The target is a cupin domain-containing protein from Bacteroidales.

Target sequence: MSDNDDNLLKTTELIRTDRSWDGVELPDYPQGRPDLVAIKYEIPAGQKLCWHHHPVMNCGILVQGELTIVSEDGTEKVLHEGEAVVEMVGTVHHGENRGTKAVVLYMFYLSQPGLPLSVQHPEVGK

Starting design, a 90-residue minibinder: QKFSPEERAQFRFIRQFMAKEGRRGISSEVVRLFRILSEEDKEEFNRVMRELMKKGKEGKLTFEELKAFLERMAKKAGKGGKPLLELLAQ

Folding the sequences together gives this model.
Amino acid sequence: MSDNDDNLLKTTELIRTDRSWDGVELPDYPQGRPDLVAIKYEIPAGQKLCWHHHPVMNCGILVQGELTIVSEDGTEKVLHEGEAVVEMVGTVHHGENRGTKAVVLYMFYLSQPGLPLSVQHPEVGK
Amino acid sequence: QKFSPEERAQFRFIRQFMAKEGRRGISSEVVRLFRILSEEDKEEFNRVMRELMKKGKEGKLTFEELKAFLERMAKKAGKGGKPLLELLAQ
């Protein structure tokens, strides 16, 4: 291959894990028919999202801005542009856009028919 | 509102343990319970959790042991402990 390798496919492994970002083991893959869902989130600067948990595995990538994920015990993860994340399953958390740009985040859910992607906890933080 | 590094480690341990047991929702209620415990009961929680975490690292902690401890602490909180008791009973 010539020194001018800019034309080659470049691959970068962003994440490989069996744990969510807080170090807790993920559940096994669901059994039965799949229900795969991709959601684009656009989060205005300064917005705090509702507290919630996910009953299913989800992972994604932040493509714009910076998002702070806060678990209910106050543990935080700052997600930077270009960074992949594997979200907590079953643990109550929320996202905060503490920056000055809108956050653009793509999340992929490994669900099953009939399961919600998130369960809201409006009582948290009161 | 902030938890110490030791407290966060205890909550993370409970999250991991309960995740392995298929009981992921319990850890949220433990955090909520801890916030309402008296200072004396928080001291007991921390002391006993140090021992349980040591047993956990040795592979000797059972779900029944951790559940029994969490039930005891939840009962000390009266009404505030009921959500945790209900989850533990499922």

Every structure and binding outcome described here comes from computation rather than experiment.

The first round changes binder Arg24 to Tyr, and under this variant the interaction with the target is predicted to be essentially unaffected. The arginine, in helix 2, hydrogen-bonds to the backbone of target Glu25 and rests against Pro27 and Val89. Tyrosine gives up Val89 but adds a bond to the backbone of target Leu26, while binder Ser28 gains contact with target Val92, and binder Arg32 with target His121. Gains and losses appear to balance, and the starting sequence remains the working design.

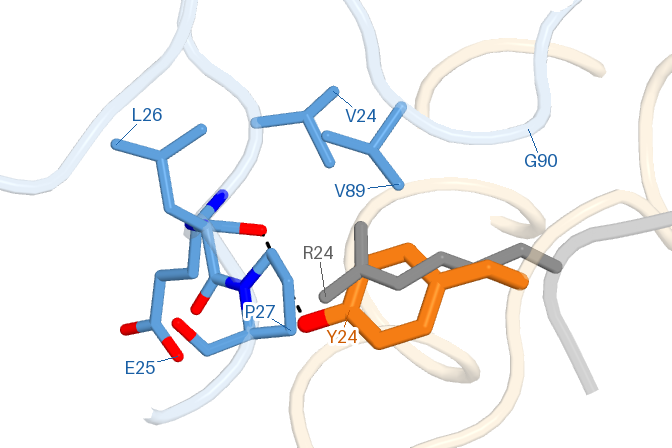
Binder Arg24 to Tyr, with the old side chain in gray, the new one in orange, and target residues including Glu25, Leu26, Pro27 and Val89 in blue. Here and below, any dashes link polar atoms that lie close in one sampled model; the discussion ignores those that don't recur across predictions.

Gln16 to Lys, when placed in the working design, seems inconsequential for predicted binding. The helix 1 glutamine lies against target Val24, whereas lysine only grazes Asp22, Gly23 and Val24. Binder Ser28 again picks up packing and a backbone hydrogen bond at target Val92, which may compensate. The substitution is not kept.

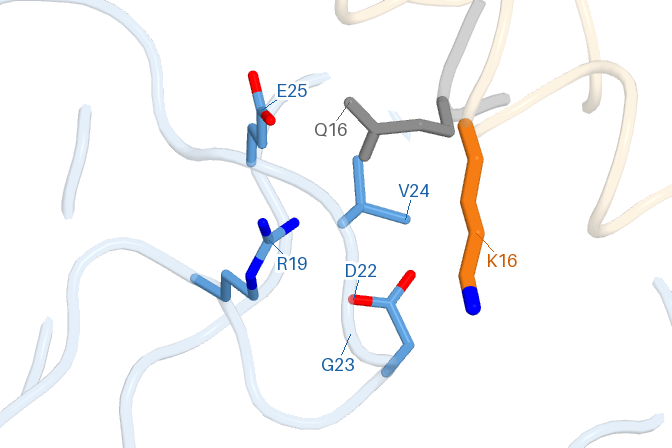
Binder Gln16 to Lys, beside target Asp22, Gly23 and Val24.

Relative to the working design, Ala19 to Pro makes the predicted interaction far weaker. The alanine only brushes target Val24 and Glu25, yet the variant cannot be placed reliably on the target. Proline lacks the amide hydrogen that a helix needs, so it may distort helix 1 between the binder's contacting residues Gln16 and Lys20.

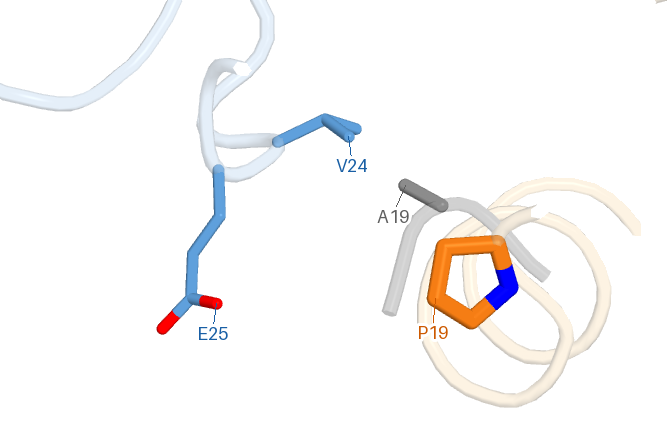
Binder Ala19 to Pro, near target Val24 and Glu25.

With Arg24 changed to Trp, binding is expected to be strongly disfavoured. No dependable arrangement of the complex replaces the one in which arginine meets target Glu25, Pro27 and Val89. Since tyrosine is tolerated in this same design, the difficulty is more plausibly the breadth of the indole than aromatic character itself.

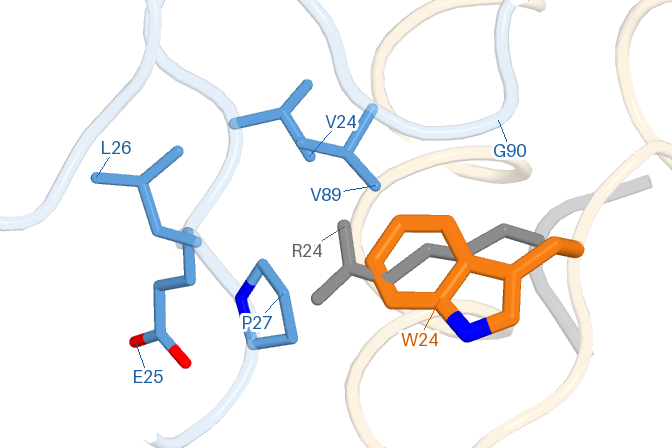
Binder Arg24 to Trp, laid onto the earlier design's pose, with target Glu25, Pro27 and Val89.

Arg24 to Val appears highly unfavourable to modelled binding. The binder's position on the target is again uncertain. Valine is short, branched and unable to hydrogen-bond through its side chain. Taken together, the variants suggest that this position needs to reach the backbone of target Glu25 with a suitably placed donor, as arginine and tyrosine can.

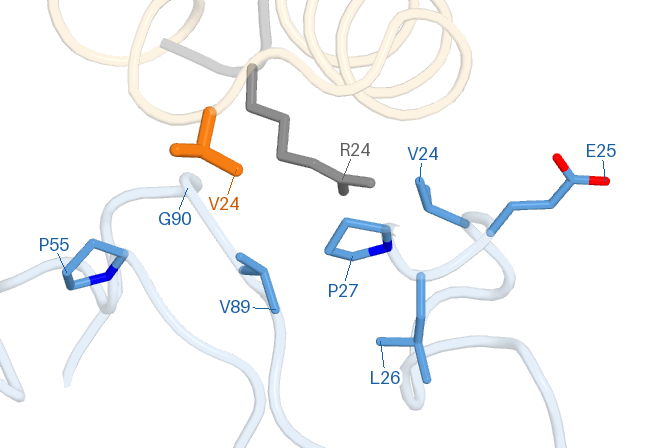
Binder Arg24 to Val, with target Glu25, Leu26, Pro27 and Val89.

Compared with the working design, Arg32 to Met greatly weakens the computed interaction. This helix 2 arginine forms a salt bridge with target Glu123, and the variant has no well-defined binding mode. Methionine preserves a long, flexible side chain, which points to the charged, hydrogen-bonding tip as the feature that matters.

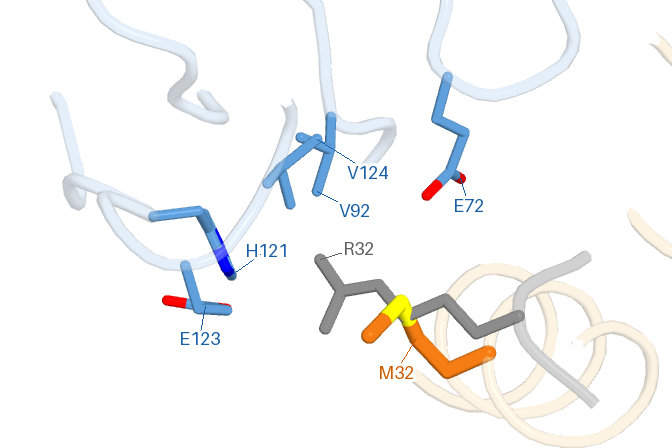
Binder Arg32 to Met, with target Glu72, His121 and Glu123.

Under the Gln16 to Asn variant, the interaction is predicted to be heavily disfavoured. Glutamine's packing against target Val24 gives way to an unresolved complex. Asparagine keeps the amide but is a methylene shorter and less suited to a helix. Because lysine is tolerated with little contact, length or helix stability seems a likelier explanation than the loss of packing.

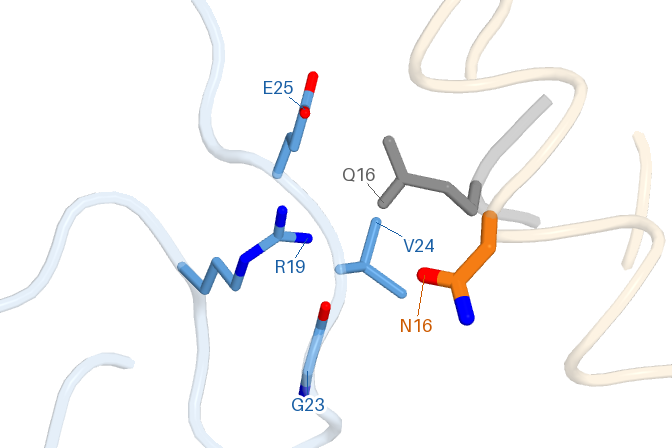
Binder Gln16 to Asn, near target Arg19, Val24 and Glu25.

It seems from the prediction that Phe11 to Tyr is very unfavourable to binding. The phenyl ring, in helix 1, sits against target Asp73, and adding a hydroxyl leaves the binder without a credible docked position. The hydroxyl may crowd the site or be costly to bury, although the contacts cannot settle this.

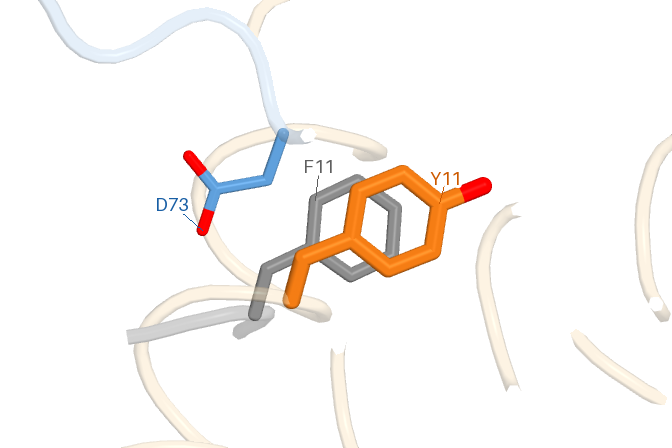
Binder Phe11 to Tyr, beside target Asp73.

Relative to the working design, Arg8 to Gln makes the predicted interaction stronger. The arginine, in helix 1, only skims target Asp73 and Thr75, whereas glutamine hydrogen-bonds to the backbone of Asp73. A well-placed neutral amide apparently offers more than a positive charge that lies near an acid without pairing with it. Gln8 is carried forward into the working design.

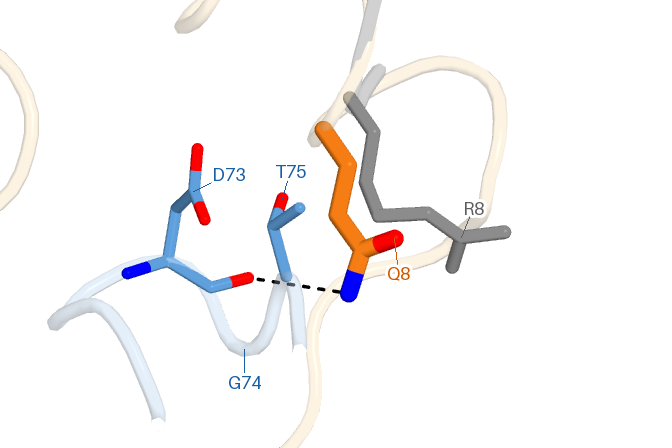
Binder Arg8 to Gln, with target Asp73, Gly74 and Thr75.

When Ala19 is changed to His, binding is expected to be sharply disfavoured. Alanine makes only glancing contact with target Val24 and Glu25, and the histidine variant cannot be positioned with any certainty. Together with the proline result, this suggests a preference for a small residue that supports the helix.

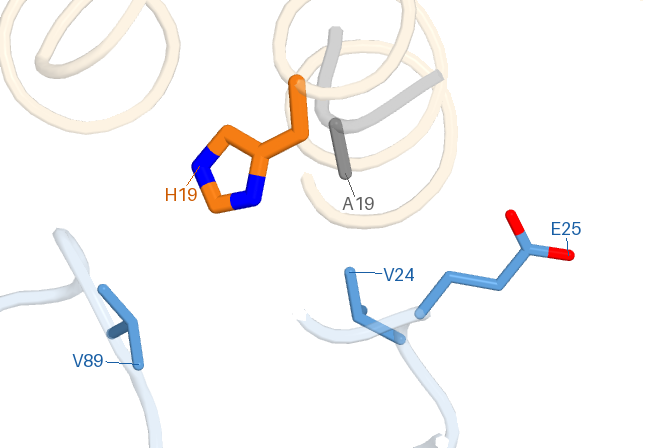
Binder Ala19 to His, near target Val24, Glu25 and Val89.

Phe11 to Tyr, now placed in the design carrying Gln8, again seems very unfavourable to predicted binding. Phenylalanine still lies against target Asp73, and tyrosine still yields no trustworthy complex. The repetition suggests that the intolerance belongs to this site, whether arginine or glutamine occupies binder position 8.

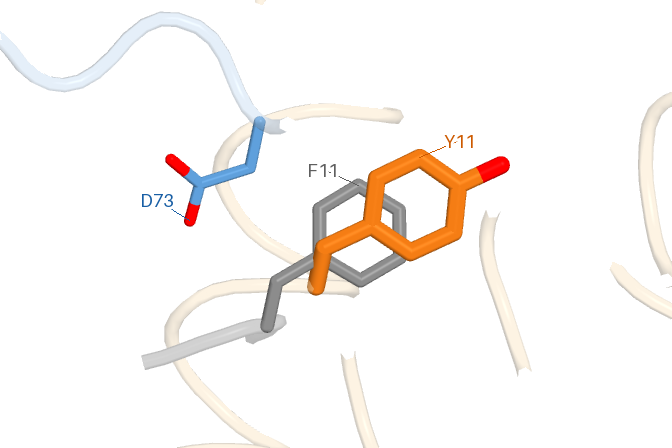
Binder Phe11 to Tyr, shown with target Asp73.

Against the working design, Ser28 to Tyr weakens the modelled interaction. The helix 2 serine hydrogen-bonds to target Glu72. Tyrosine instead lies across target Val92, His121 and Val124 and bonds to Glu123, but binder Arg32 loses the salt bridge to Glu72 and the hydrogen bond to His121 that it makes in the working design. The ring seems to gain its contacts at the expense of a more valuable neighbour one helical turn away.

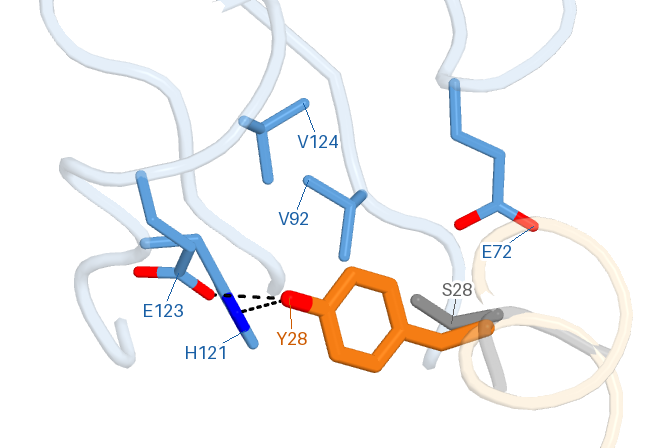
Binder Ser28 to Tyr, among target Glu72, Val92, His121, Glu123 and Val124.

Under the Arg15 to His variant, the interaction is predicted to be strongly disfavoured. From helix 1, the arginine forms salt bridges with target Asp22 and Asp73 and leans on Thr91, while the variant finds no convincing placement. Histidine is shorter and mostly uncharged at neutral pH, so it probably cannot link these aspartates.

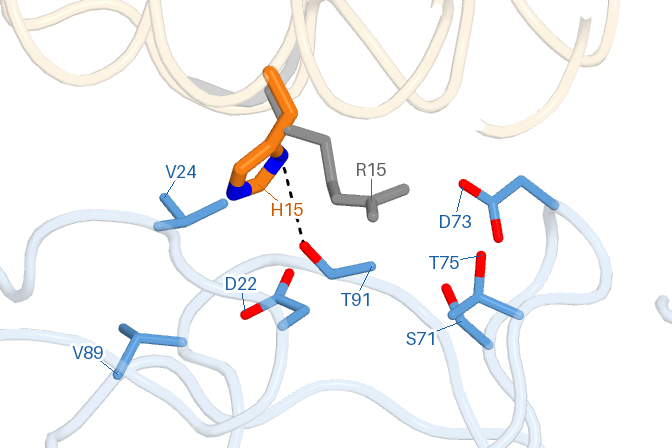
Binder Arg15 to His, with target Asp22, Asp73 and Thr91.

Arg32 to Asp appears highly unfavourable to computed binding. In the working design the arginine pairs with target Glu72 and Glu123, packs against Glu72 and hydrogen-bonds to His121. With aspartate the binding mode becomes indeterminate. A negative charge should be repelled here, though the methionine result suggests that losing the arginine is damaging enough by itself.

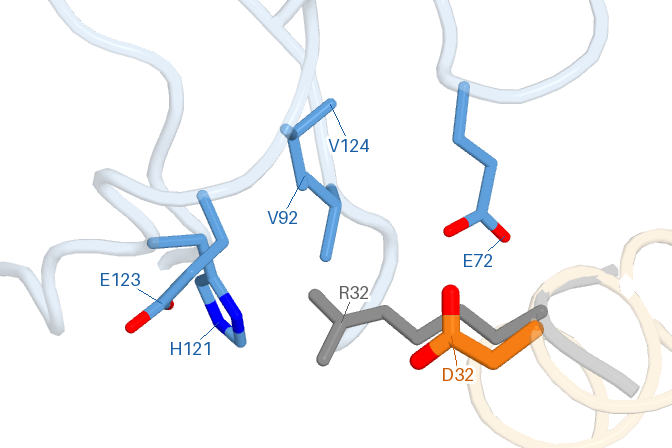
Binder Arg32 to Asp, with target Glu72, His121 and Glu123.

Relative to the working design, Ala9 to Glu makes the predicted interaction stronger. Neither residue at this helix 1 position keeps up any contact with the target, so the contacts do not explain the gain. An effect on the binder's own helix is possible but unproven. Glu9 joins Gln8 in the working design.

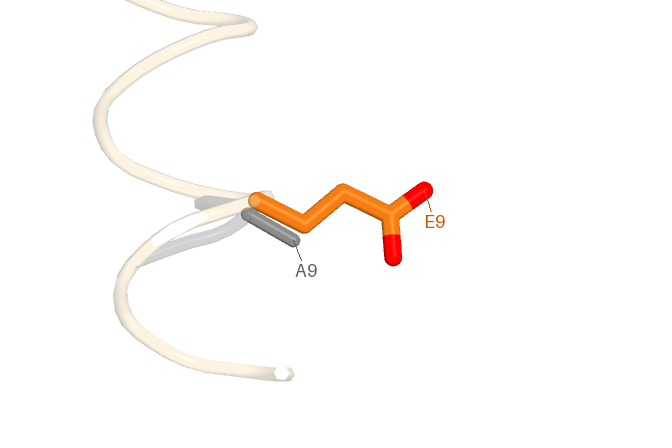
Binder Ala9 to Glu, with no target residue close enough to be drawn.

With Arg24 changed to Tyr in this updated design, binding is expected to be disfavoured. As before, tyrosine bonds to the backbone of target Glu25 and Leu26, keeps Pro27 and loses Val89, and binder Ser28 engages target Val92. Binder Arg15 also gains packing against target Val24. This time, however, binder Gln16 and Lys20 stop packing against target Glu25, and Gln16 loses its bond to that residue's backbone. These losses may explain why a previously neutral substitution now carries a cost.

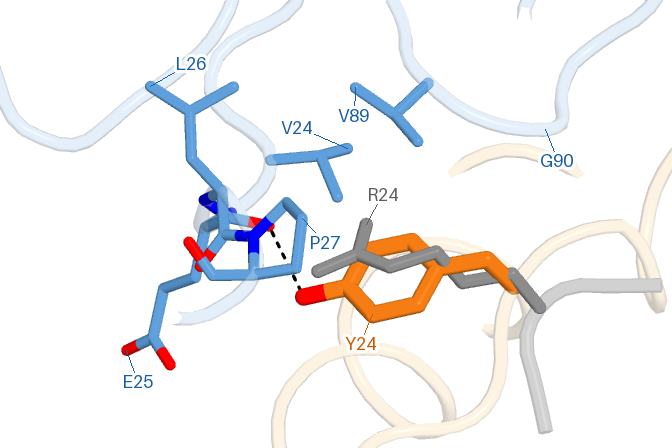
Binder Arg24 to Tyr, beside target Glu25, Leu26, Pro27 and Val89.

Arg12 to Tyr, when placed in the working design, seems unfavourable to modelled binding. Either residue at this helix 1 position hydrogen-bonds to the backbone of target Asp22, and the differences lie elsewhere. Binder Arg15 gains contact with target Val24, but binder Gln16 loses its packing and backbone bond at target Glu25, and binder Ser28 its bond to target Glu72. The ring may shift how the whole binder sits.

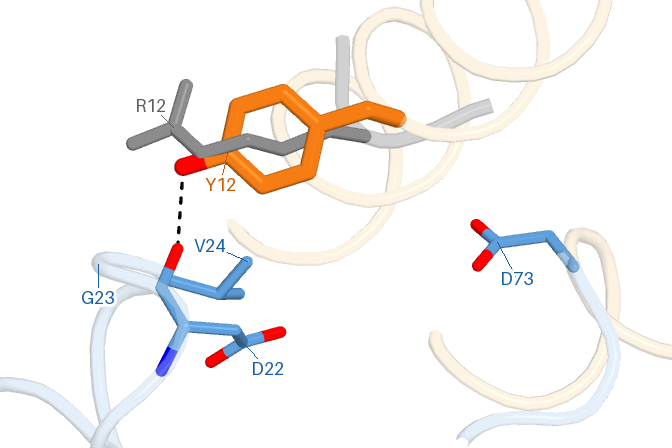
Binder Arg12 to Tyr, near target Asp22, Gly23, Val24 and Asp73.

Compared with the working design, which now includes Glu9, Ser28 to Tyr makes the computed interaction far weaker. Serine bonds to target Glu72, whereas the tyrosine variant this time has no reliable orientation on the target. The result agrees with the earlier inference that a bulky ring suits this site poorly, although the contacts do not explain the larger penalty.

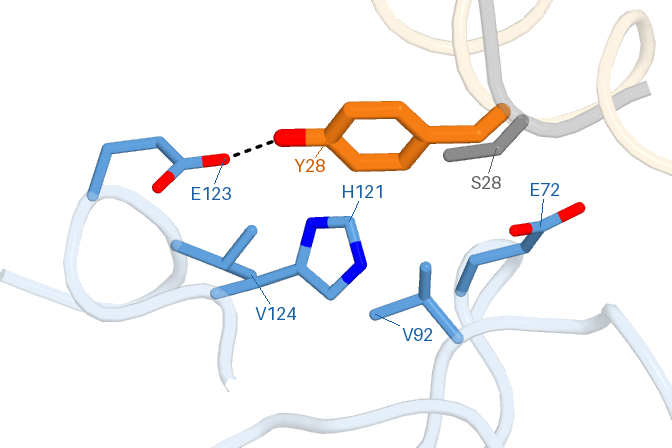
Binder Ser28 to Tyr, with target Glu72, Val92, His121 and Glu123.

Under the Ser28 to Asn variant, the interaction is predicted to be strongly favoured. In place of serine's bond to target Glu72, asparagine hydrogen-bonds to the backbone of Gly90 and Val92 and nestles against Val92. Binder Gln16 loses its packing with target Val24, but binder Arg32 keeps its partners. The compact amide appears long enough to reach the target loop without intruding on that arginine, and the substitution from this round is kept.

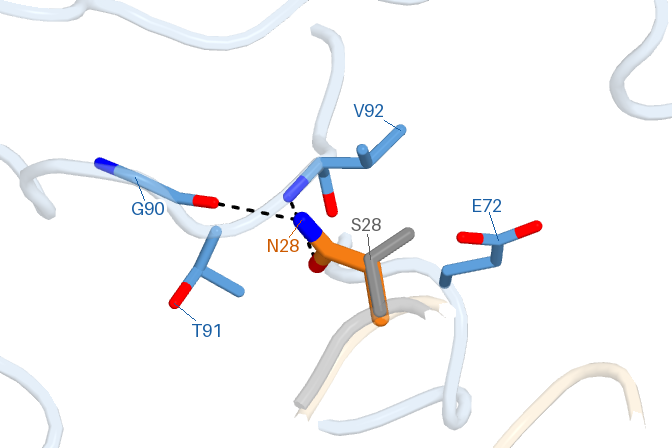
Binder Ser28 to Asn, with target Glu72, Gly90, Thr91 and Val92.

The best design overall combines Arg8 to Gln, Ala9 to Glu and Ser28 to Asn. Its interface is modelled with confidence, and its predicted binding is far better than that of the starting design.

Final sequence: QKFSPEEQEQFRFIRQFMAKEGRRGISNEVVRLFRILSEEDKEEFNRVMRELMKKGKEGKLTFEELKAFLERMAKKAGKGGKPLLELLAQ

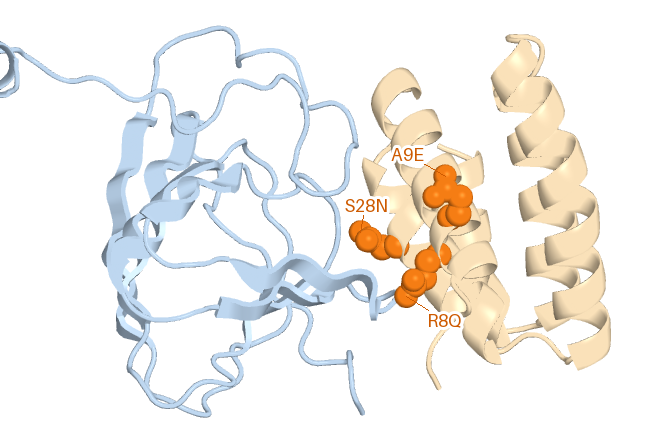
The whole final complex, with the target in pale blue, the binder in pale orange, and the side chains of binder Gln8, Glu9 and Asn28 as orange spheres.

The predictions favour a binder that meets this target's acidic loops with well-placed positive charges and their exposed backbone with hydrogen bonds. Arginine is preferred at binder position 15, against target Asp22 and Asp73; at position 32, against target Glu72, His121 and Glu123; and at position 24, against target Glu25, Pro27 and Val89. Neutral amides are favoured at binder position 8, where glutamine meets the backbone of target Asp73, and especially at position 28, where asparagine meets that of target Gly90 and Val92. On the binder, the predictions also support phenylalanine at 11, arginine over tyrosine at 12, a long polar side chain at 16, alanine at 19 and, for reasons the contacts leave open, glutamate at 9. Binder Phe3, Lys20, Val31 and Arg35 touch the target too, but their preferences are untested.

The changes predicted to weaken binding are replacing the salt-bridging arginines, shortening the side chain at binder position 16 or 24, adding a hydroxyl at 11, putting proline or histidine at 19, and introducing large rings at 12, 24 or 28, with tyrosine at 24 neutral at best. New contacts appear most useful when they leave the binder's existing salt bridges and backbone hydrogen bonds intact.